The target is a YceI family protein from Pseudonocardiales: MTRFTITPGRSELTAVANSSVHPIHGEGKPLSGWVEAVVNDGAVDVSRPASAHLELEVTSLRADNPLVNREIQRRLDPRRYPTVRADIDELSELGNGRYGVRGKLSLHGITQEVSGEAAIAVGPDGVMKVDGELTLDIREYGLEPPKVLGLRVYPEVDVRLKVVATPD

The starting design was a helical minibinder of 88 residues: GEEEKEELEEKIELLEEFAEWVKSRKNYKHMKEQFMAVLDELMEELPDEEIEEMFERMKEEVEENENTDVIIAGIEEIIEMLREMLNR

A model of the two together, with the target as the first chain:
């Protein structure tokens, strides 16, 4: 069992939400946390326990439309709910370095079960790289999609994570 | 009522912020698309033949010129119109 510490400066979240007129692109950084897993020949051994914790400051979330960005920050209320957190508790093998991922996402004070997919590889230097994806519906977290000057932002958000983690 | 005044004041504030974003001259395509949607939204909220005709001409002017200054001028005209409504 090896713990890998996420490198905040090399790890980030990106997101896309559609709207009535054009897609809205978002990002969040730095991404912090850790992964614990058994790794054999550069791959995670899914027959052994694996877990991860990911954390992001809500105030780091930015959209490429400043009016939408203002509404995101107001709705998420970072004074009350300063962090987005994920706890991963289950991995399954999909083949070719890809894994099914399940866990819990805490956003806006609400925790929901989530699942997604990730490419995970550990190089000869011992560094773990993760390229993960999931789609979430913000209404499950008590958030109504923002409506801002002619834009209706839809509730489905496609999330991509890029994680670089180094062994402890 | 007071709720309608608050909605107009908020809309003016958002339009002022939108104008500032357009002045950055970034993402022209997105700014144009949103501006066109704002005009459509306002025509639905303010059903008036003169307003509709003015906004349709404004859309035409934006299409012909492909210029952020035209969008900025349009936003400022809308703000002035809303301020007049607020003060009546």
């Amino acid at each position: 069992m090896t713990r890998f510490t996420i490198t905040p400066g090399r790890s980030e979240l990106t997101a896309v939400a559609n709207s009535s007129v054009h897609p809205i692109h978002g990002e969040g950084k730095p991404l912090s946390g850790w992964v614990e897993a058994v790794v054999n020949d550069g791959a995670v051994d899914v027959s052994r326990p694996a877990s991860a914790h990911l954390e992001l400051e809500v105030t780091s979330l930015r959209a490429d439309n400043p009016l939408v960005n203002r509404e995101i920050q107001r709705r998420l209320d970072p004074r009350r709910y300063p962090t987005v957190r994920a706890d991963i508790d289950e991995l399954s093998e999909l083949g070719n370095g890809r894994y099914g991922v399940r866990g819990k996402l805490s956003l806006h004070g609400i925790t929901q079960e989530v699942s997604g997919e990730a490419a995970i590889a550990v190089g000869p230097d011992g560094v773990m790289k993760v390229d993960g994806e999931l789609t979430l519906d913000i209404r499950e977290y008590g958030l109504e999609p923002p409506k801002v000057l002619g834009l209706r932002v839809y509730p489905e958000v496609d999330v991509r994570l890029k994680v670089v983690a180094t062994p402890d | 009522g007071e709720e309608e005044k608050e909605e107009l004041e908020e809309k003016i504030e958002l339009l002022e912020e939108f104008a500032e974003w357009v002045k950055s001259r970034k993402n022209y395509k997105h700014m144009k698309e949103q501006f066109m949607a704002v005009l459509d939204e306002l025509m639905e909220e303010l059903p008036d033949e003169e307003i509709e005709e003015m906004f349709e001409r404004m859309k035409e002017e934006v299409e012909e010129n492909e210029n952020t200054d035209v969008i900025i001028a349009g936003i400022e005209e809308i703000i002035e119109m809303l301020r007049e409504m607020l003060n009546r």

The site on the target combines a helical patch (Pro66, Leu67 and Arg70) with loops carrying His22, Asn65 and the greasy stretch from Val148 to Leu151. The binder's first helix faced the helical patch, its second faced the loops, and both touched target Leu149. All structures and outcomes described here were computed, not measured in a laboratory.

## Trial 1: L15A/E17K

This pair came out far behind the starting design in the prediction. Binder Leu15 had rested against target Leu149, while binder Glu17 touched target Leu67 and formed a salt bridge with Arg70. The variant could not be placed reliably. Lysine may have repelled the arginine, and alanine offered less packing.

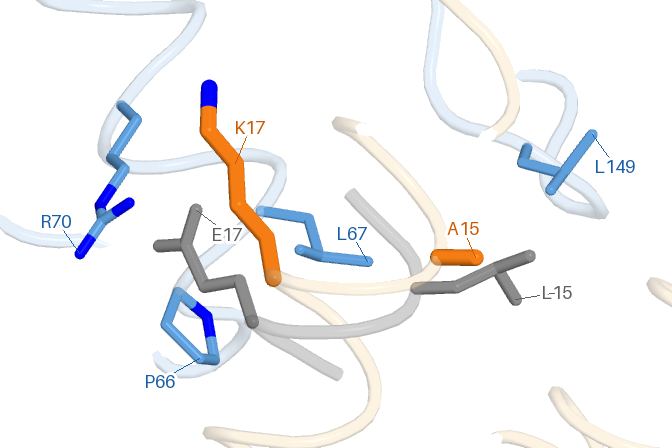
L15A/E17K near target Leu67, Arg70 and Leu149, with old side chains gray, new ones orange and target residues blue. In every panel, a dashed line is a polar contact in that particular model; the discussion ignores those that don't recur across predictions.

## Trial 2: E33V/V38R

The prediction put these second-helix swaps far behind, with no dependable binding mode. Valine could not reproduce binder Glu33's hydrogen bond to target His22, and arginine brought a bulky charge where binder Val38 had met target Leu149. Either could have been responsible.

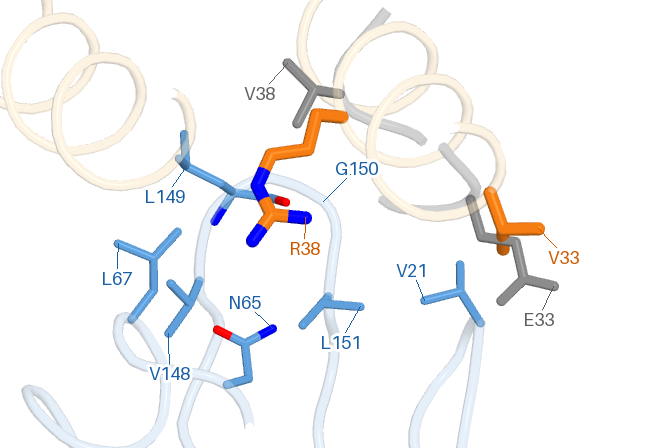
E33V/V38R overlaid on the earlier pose, near target Val21 and Val148 to Leu151.

## Trial 3: F18D

On its own, F18D came out far behind in the prediction. Binder Phe18 had lain against target Leu67 and Leu149, and without it no convincing complex emerged. A short, charged side chain probably suited those two leucines poorly.

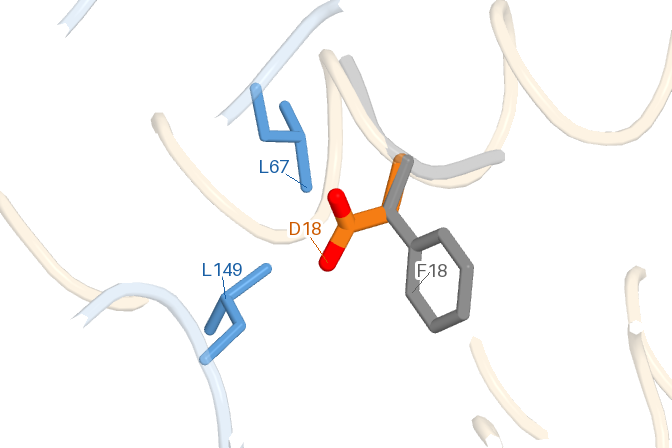
F18D overlaid on the earlier pose, beside target Leu67 and Leu149.

## Trial 4: E41R

Reversing the charge with E41R left the design far behind in the prediction. Binder Glu41 had hydrogen-bonded to the backbone of target Gly150. Arginine's side chain cannot accept such a bond, which may explain why the variant's placement became uncertain.

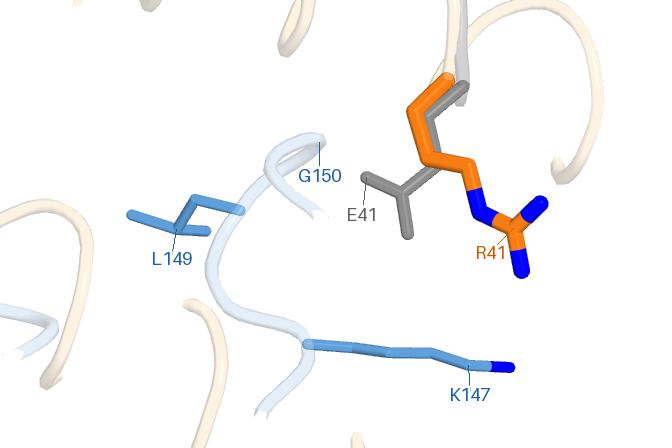
E41R beside target Lys147, Leu149 and Gly150.

## Trial 5: E17A/V38T

E17A/V38T came out level in the prediction and was not kept. Binder Ala17 gave up the salt bridge to target Arg70 and only grazed Leu67, while binder Thr38, similar in shape to valine, still met target Leu149. That salt bridge appeared dispensable.

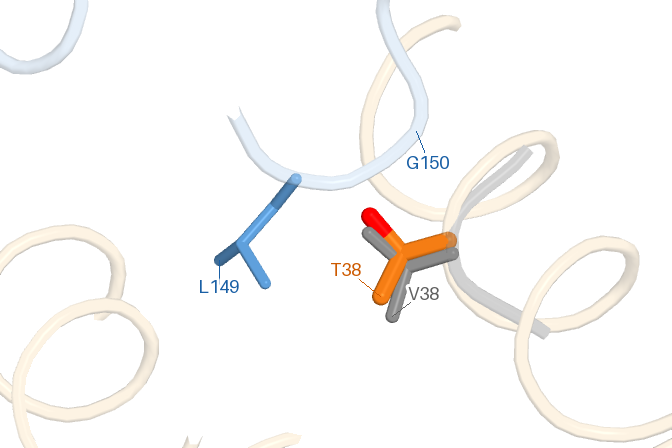
V38T beside target Leu149 and Gly150.

## Trial 6: Q34I

With Q34I, the design fell far behind in the prediction. Binder Gln34 had hydrogen-bonded to target Asn65 and the backbone of Val148 and Leu149, while leaning on Leu151. The variant found no clear position, plausibly because branched, nonpolar isoleucine lacked both glutamine's reach and its amide.

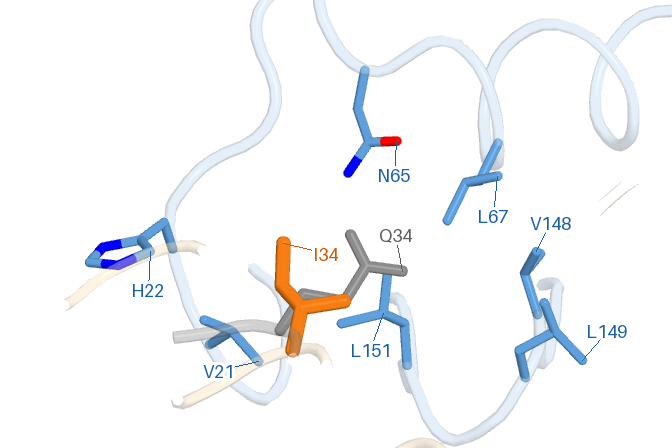
Q34I among target Asn65, Val148, Leu149 and Leu151.

## Trial 7: L15A/V38T

This combination finished level in the prediction, so the starting design remained the running best. Binder Ala15 scarcely reached target Leu149, but binder Thr38 packed there and hydrogen-bonded to the backbone of Leu149 and Gly150. Those bonds may have offset lost contacts, including that between binder Phe18 and target Leu149.

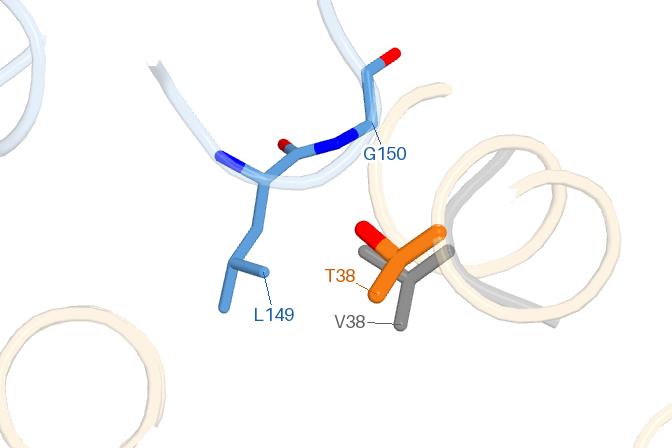
V38T next to target Leu149 and Gly150.

## Trial 8: F18A/E41K

F18A/E41K came out far behind in the prediction, without a trustworthy pose. It removed both the ring that covered target Leu67 and Leu149 and the acid that bonded to target Gly150. Each position had already proved sensitive alone, so neither swap could be singled out.

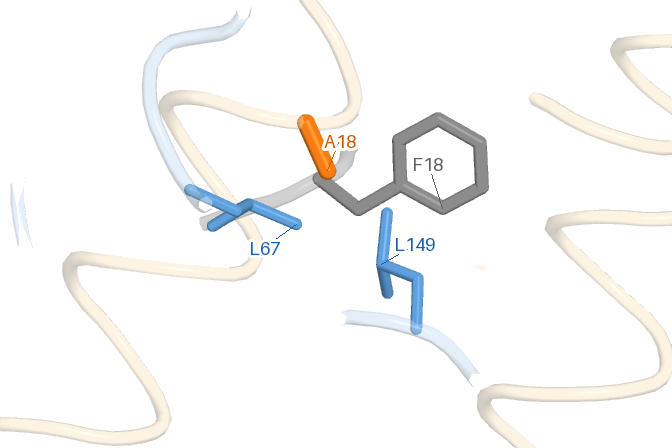
F18A beside target Leu67 and Leu149.

## Trial 9: E13D/H30A

These swaps came out ahead in the prediction and gave a new running best. Binder Asp13 kept glutamate's salt bridge to target Arg70, and binder Ala30 touched target His22 as histidine had. Binder Glu41 also gained packing against target Gly150. Such small differences did not clearly explain the gain or show which swap mattered.

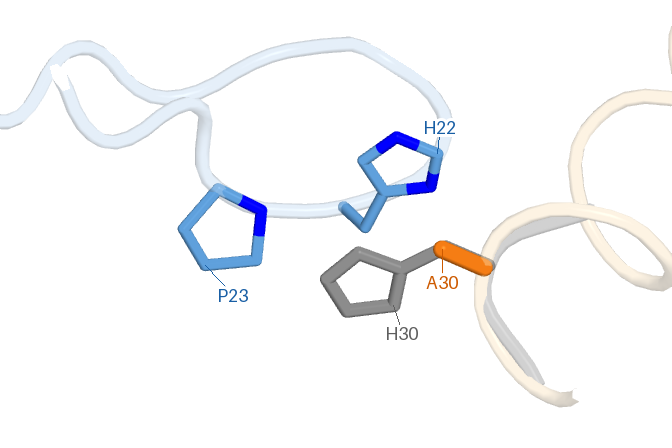
H30A beside target His22 and Pro23.

## Trial 10: V38S

The prediction placed V38S level with the running best, and it was set aside. Binder Ser38 still touched target Leu149, although binder Gln34 lost its bond to that residue's backbone. Position 38 seemed able to take a small polar side chain.

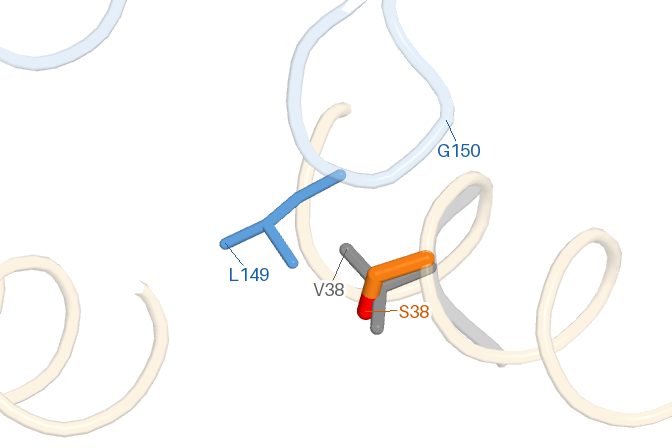
V38S beside target Leu149 and Gly150.

## Trial 11: E17I

E17I came out ahead in the prediction and was carried forward. Binder Ile17 surrendered glutamate's salt bridge but covered target Pro66 as well as Leu67, suggesting that this spot preferred a hydrophobic partner. Nearby charges rearranged too: binder Asp13 let go of target Arg70, while binder Glu10 paired with target Arg70 and Arg74.

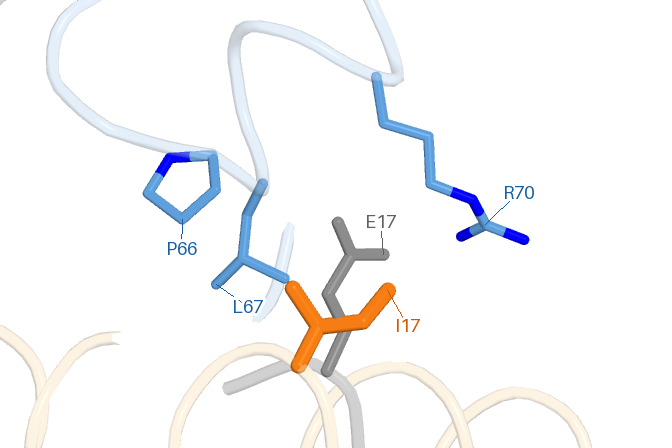
E17I beside target Pro66, Leu67 and Arg70.

## Trial 12: E10Y/K11R

Together these swaps came out even in the prediction and were not retained. Binder Tyr10 replaced the salt bridges to target Arg70 and Arg74 with packing, and hydrogen-bonded to target Glu71. Binder Asp13 regained its bridge, perhaps balancing the trade. Binder Arg11, like the lysine before it, only brushed target Leu149.

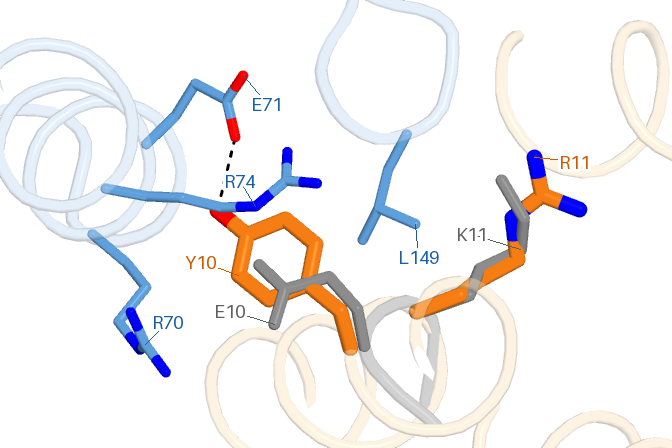
E10Y/K11R near target Arg70, Glu71, Arg74 and Leu149, with the old binder overlaid on the new pose.

## Trial 13: V38S

Repeated on the design carrying Ile17, V38S again came out level in the prediction and was dropped. Serine maintained valine's contact with target Leu149, and binder Gln34 again lost its backbone bond there, at no apparent net cost.

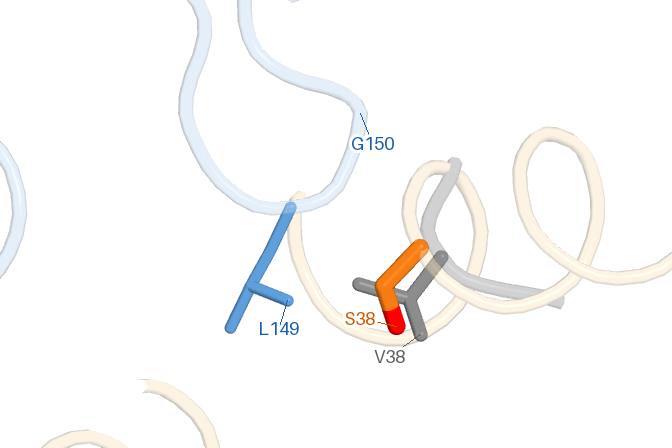
V38S next to target Leu149 and Gly150.

## Trial 14: L14D/F55L

L14D/F55L moved ahead in the prediction and became the running best. Binder Leu14 had touched target Leu67, Arg70, Val148 and Leu149. Aspartate still met both leucines and formed a salt bridge with Arg70, while binder Glu10 lost its bridges and binder Phe18 left target Leu67. Position 55, in the binder's third helix, made no lasting target contact before or after. The new charge pair was a plausible cause, but the swaps were never separated.

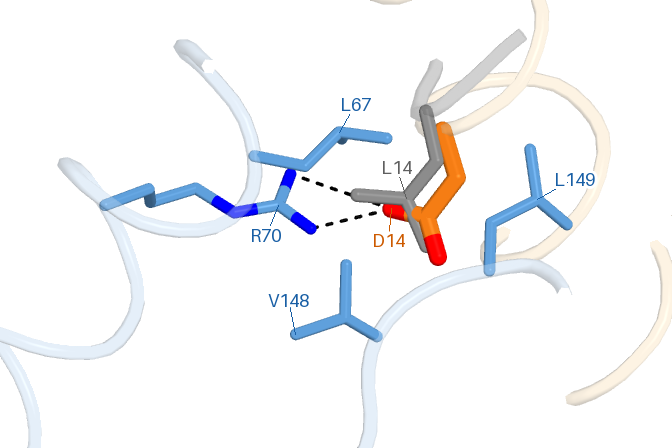
L14D among target Leu67, Arg70, Val148 and Leu149.

## Trial 15: E41D

E41D was level in the prediction and was not adopted. The shorter binder Asp41 lost the backbone hydrogen bond to target Gly150 and hardly reached it. That bond therefore seemed optional, and arginine's earlier setback more likely reflected its bulk or positive charge.

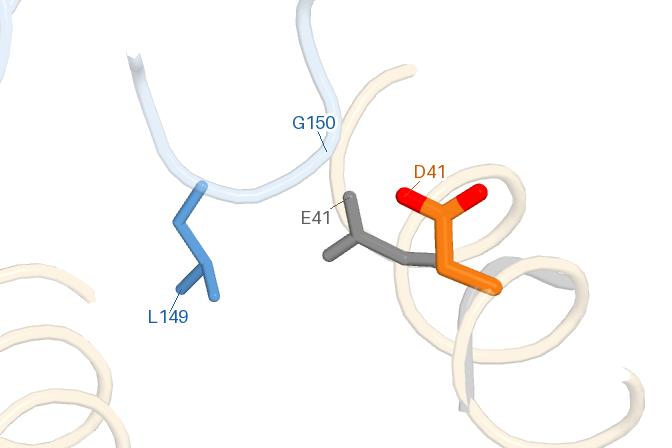
E41D beside target Leu149 and Gly150.

## Trial 16: F18N/A30I

The prediction left F18N/A30I far behind. Binder Asn18 made no stable contact where phenylalanine had covered target Leu149. Binder Ile30 sat more fully against target His22 than alanine had, but binder Glu33 lost its hydrogen bond to that histidine. Losing the ring fitted earlier results, though either swap could have contributed.

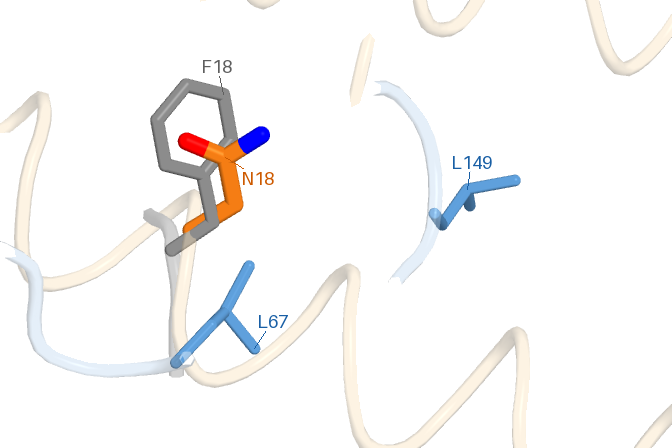
F18N beside target Leu67 and Leu149.

## Trial 17: Q34M

Q34M came out behind in the prediction. Binder Met34 nestled against target Leu149 and Leu151 but lacked glutamine's hydrogen bonds to target Asn65 and the Leu149 backbone. As with isoleucine, a hydrophobic side chain apparently could not replace those polar links.

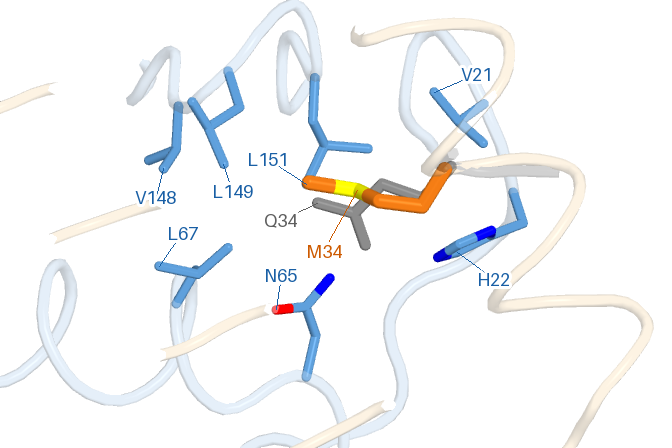
Q34M among target Asn65, Leu149 and Leu151.

## Trial 18: D14Y/F18Q

This pair landed far behind in the prediction and could not be placed with confidence. Tyrosine removed the charge that had paired binder Asp14 with target Arg70, and glutamine replaced the ring facing target Leu149. Both losses may have mattered.

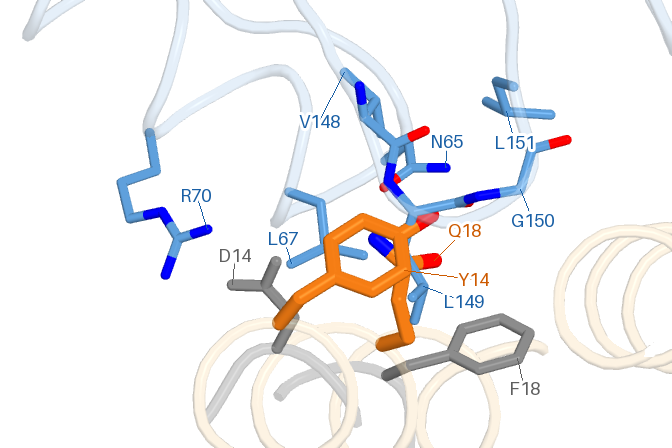
D14Y/F18Q overlaid on the earlier pose, near target Leu67, Arg70 and Leu149.

## What the target wants

The best design came from trial 14. It carried E13D/L14D/E17I/H30A/F55L and came out far ahead of the start in the prediction, with a confidently modelled interface.

Its sequence was: GEEEKEELEEKIDDLEIFAEWVKSRKNYKAMKEQFMAVLDELMEELPDEEIEEMLERMKEEVEENENTDVIIAGIEEIIEMLREMLNR

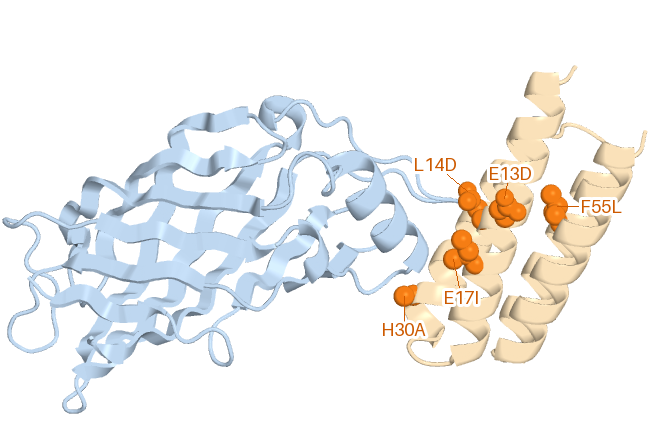
The final complex, with the target pale blue, the binder pale orange and side chains changed from the start as orange spheres.

The predictions favor hydrophobic cover from the binder's first helix: isoleucine at 17 over target Pro66 and Leu67, and phenylalanine at 18 against target Leu149. Every variant that put a small or polar residue at 18 fell far behind, though only aspartate was tried alone. Binder Trp21 and Ala37 also packed against the target but were never varied.

Around that core, the predictions favor glutamine at binder position 34 to hydrogen-bond with target Asn65 and the Leu149 loop, and probably an acid near target Arg70, supplied here by binder Asp14. Binder position 38 accepts small side chains, and 41 accepts either acid. The changes to avoid are removing the ring at 18, making 34 hydrophobic and putting a long, positive side chain at 41. Positive charges at 17 and 38 also look unfavorable, although they were tried only alongside other swaps.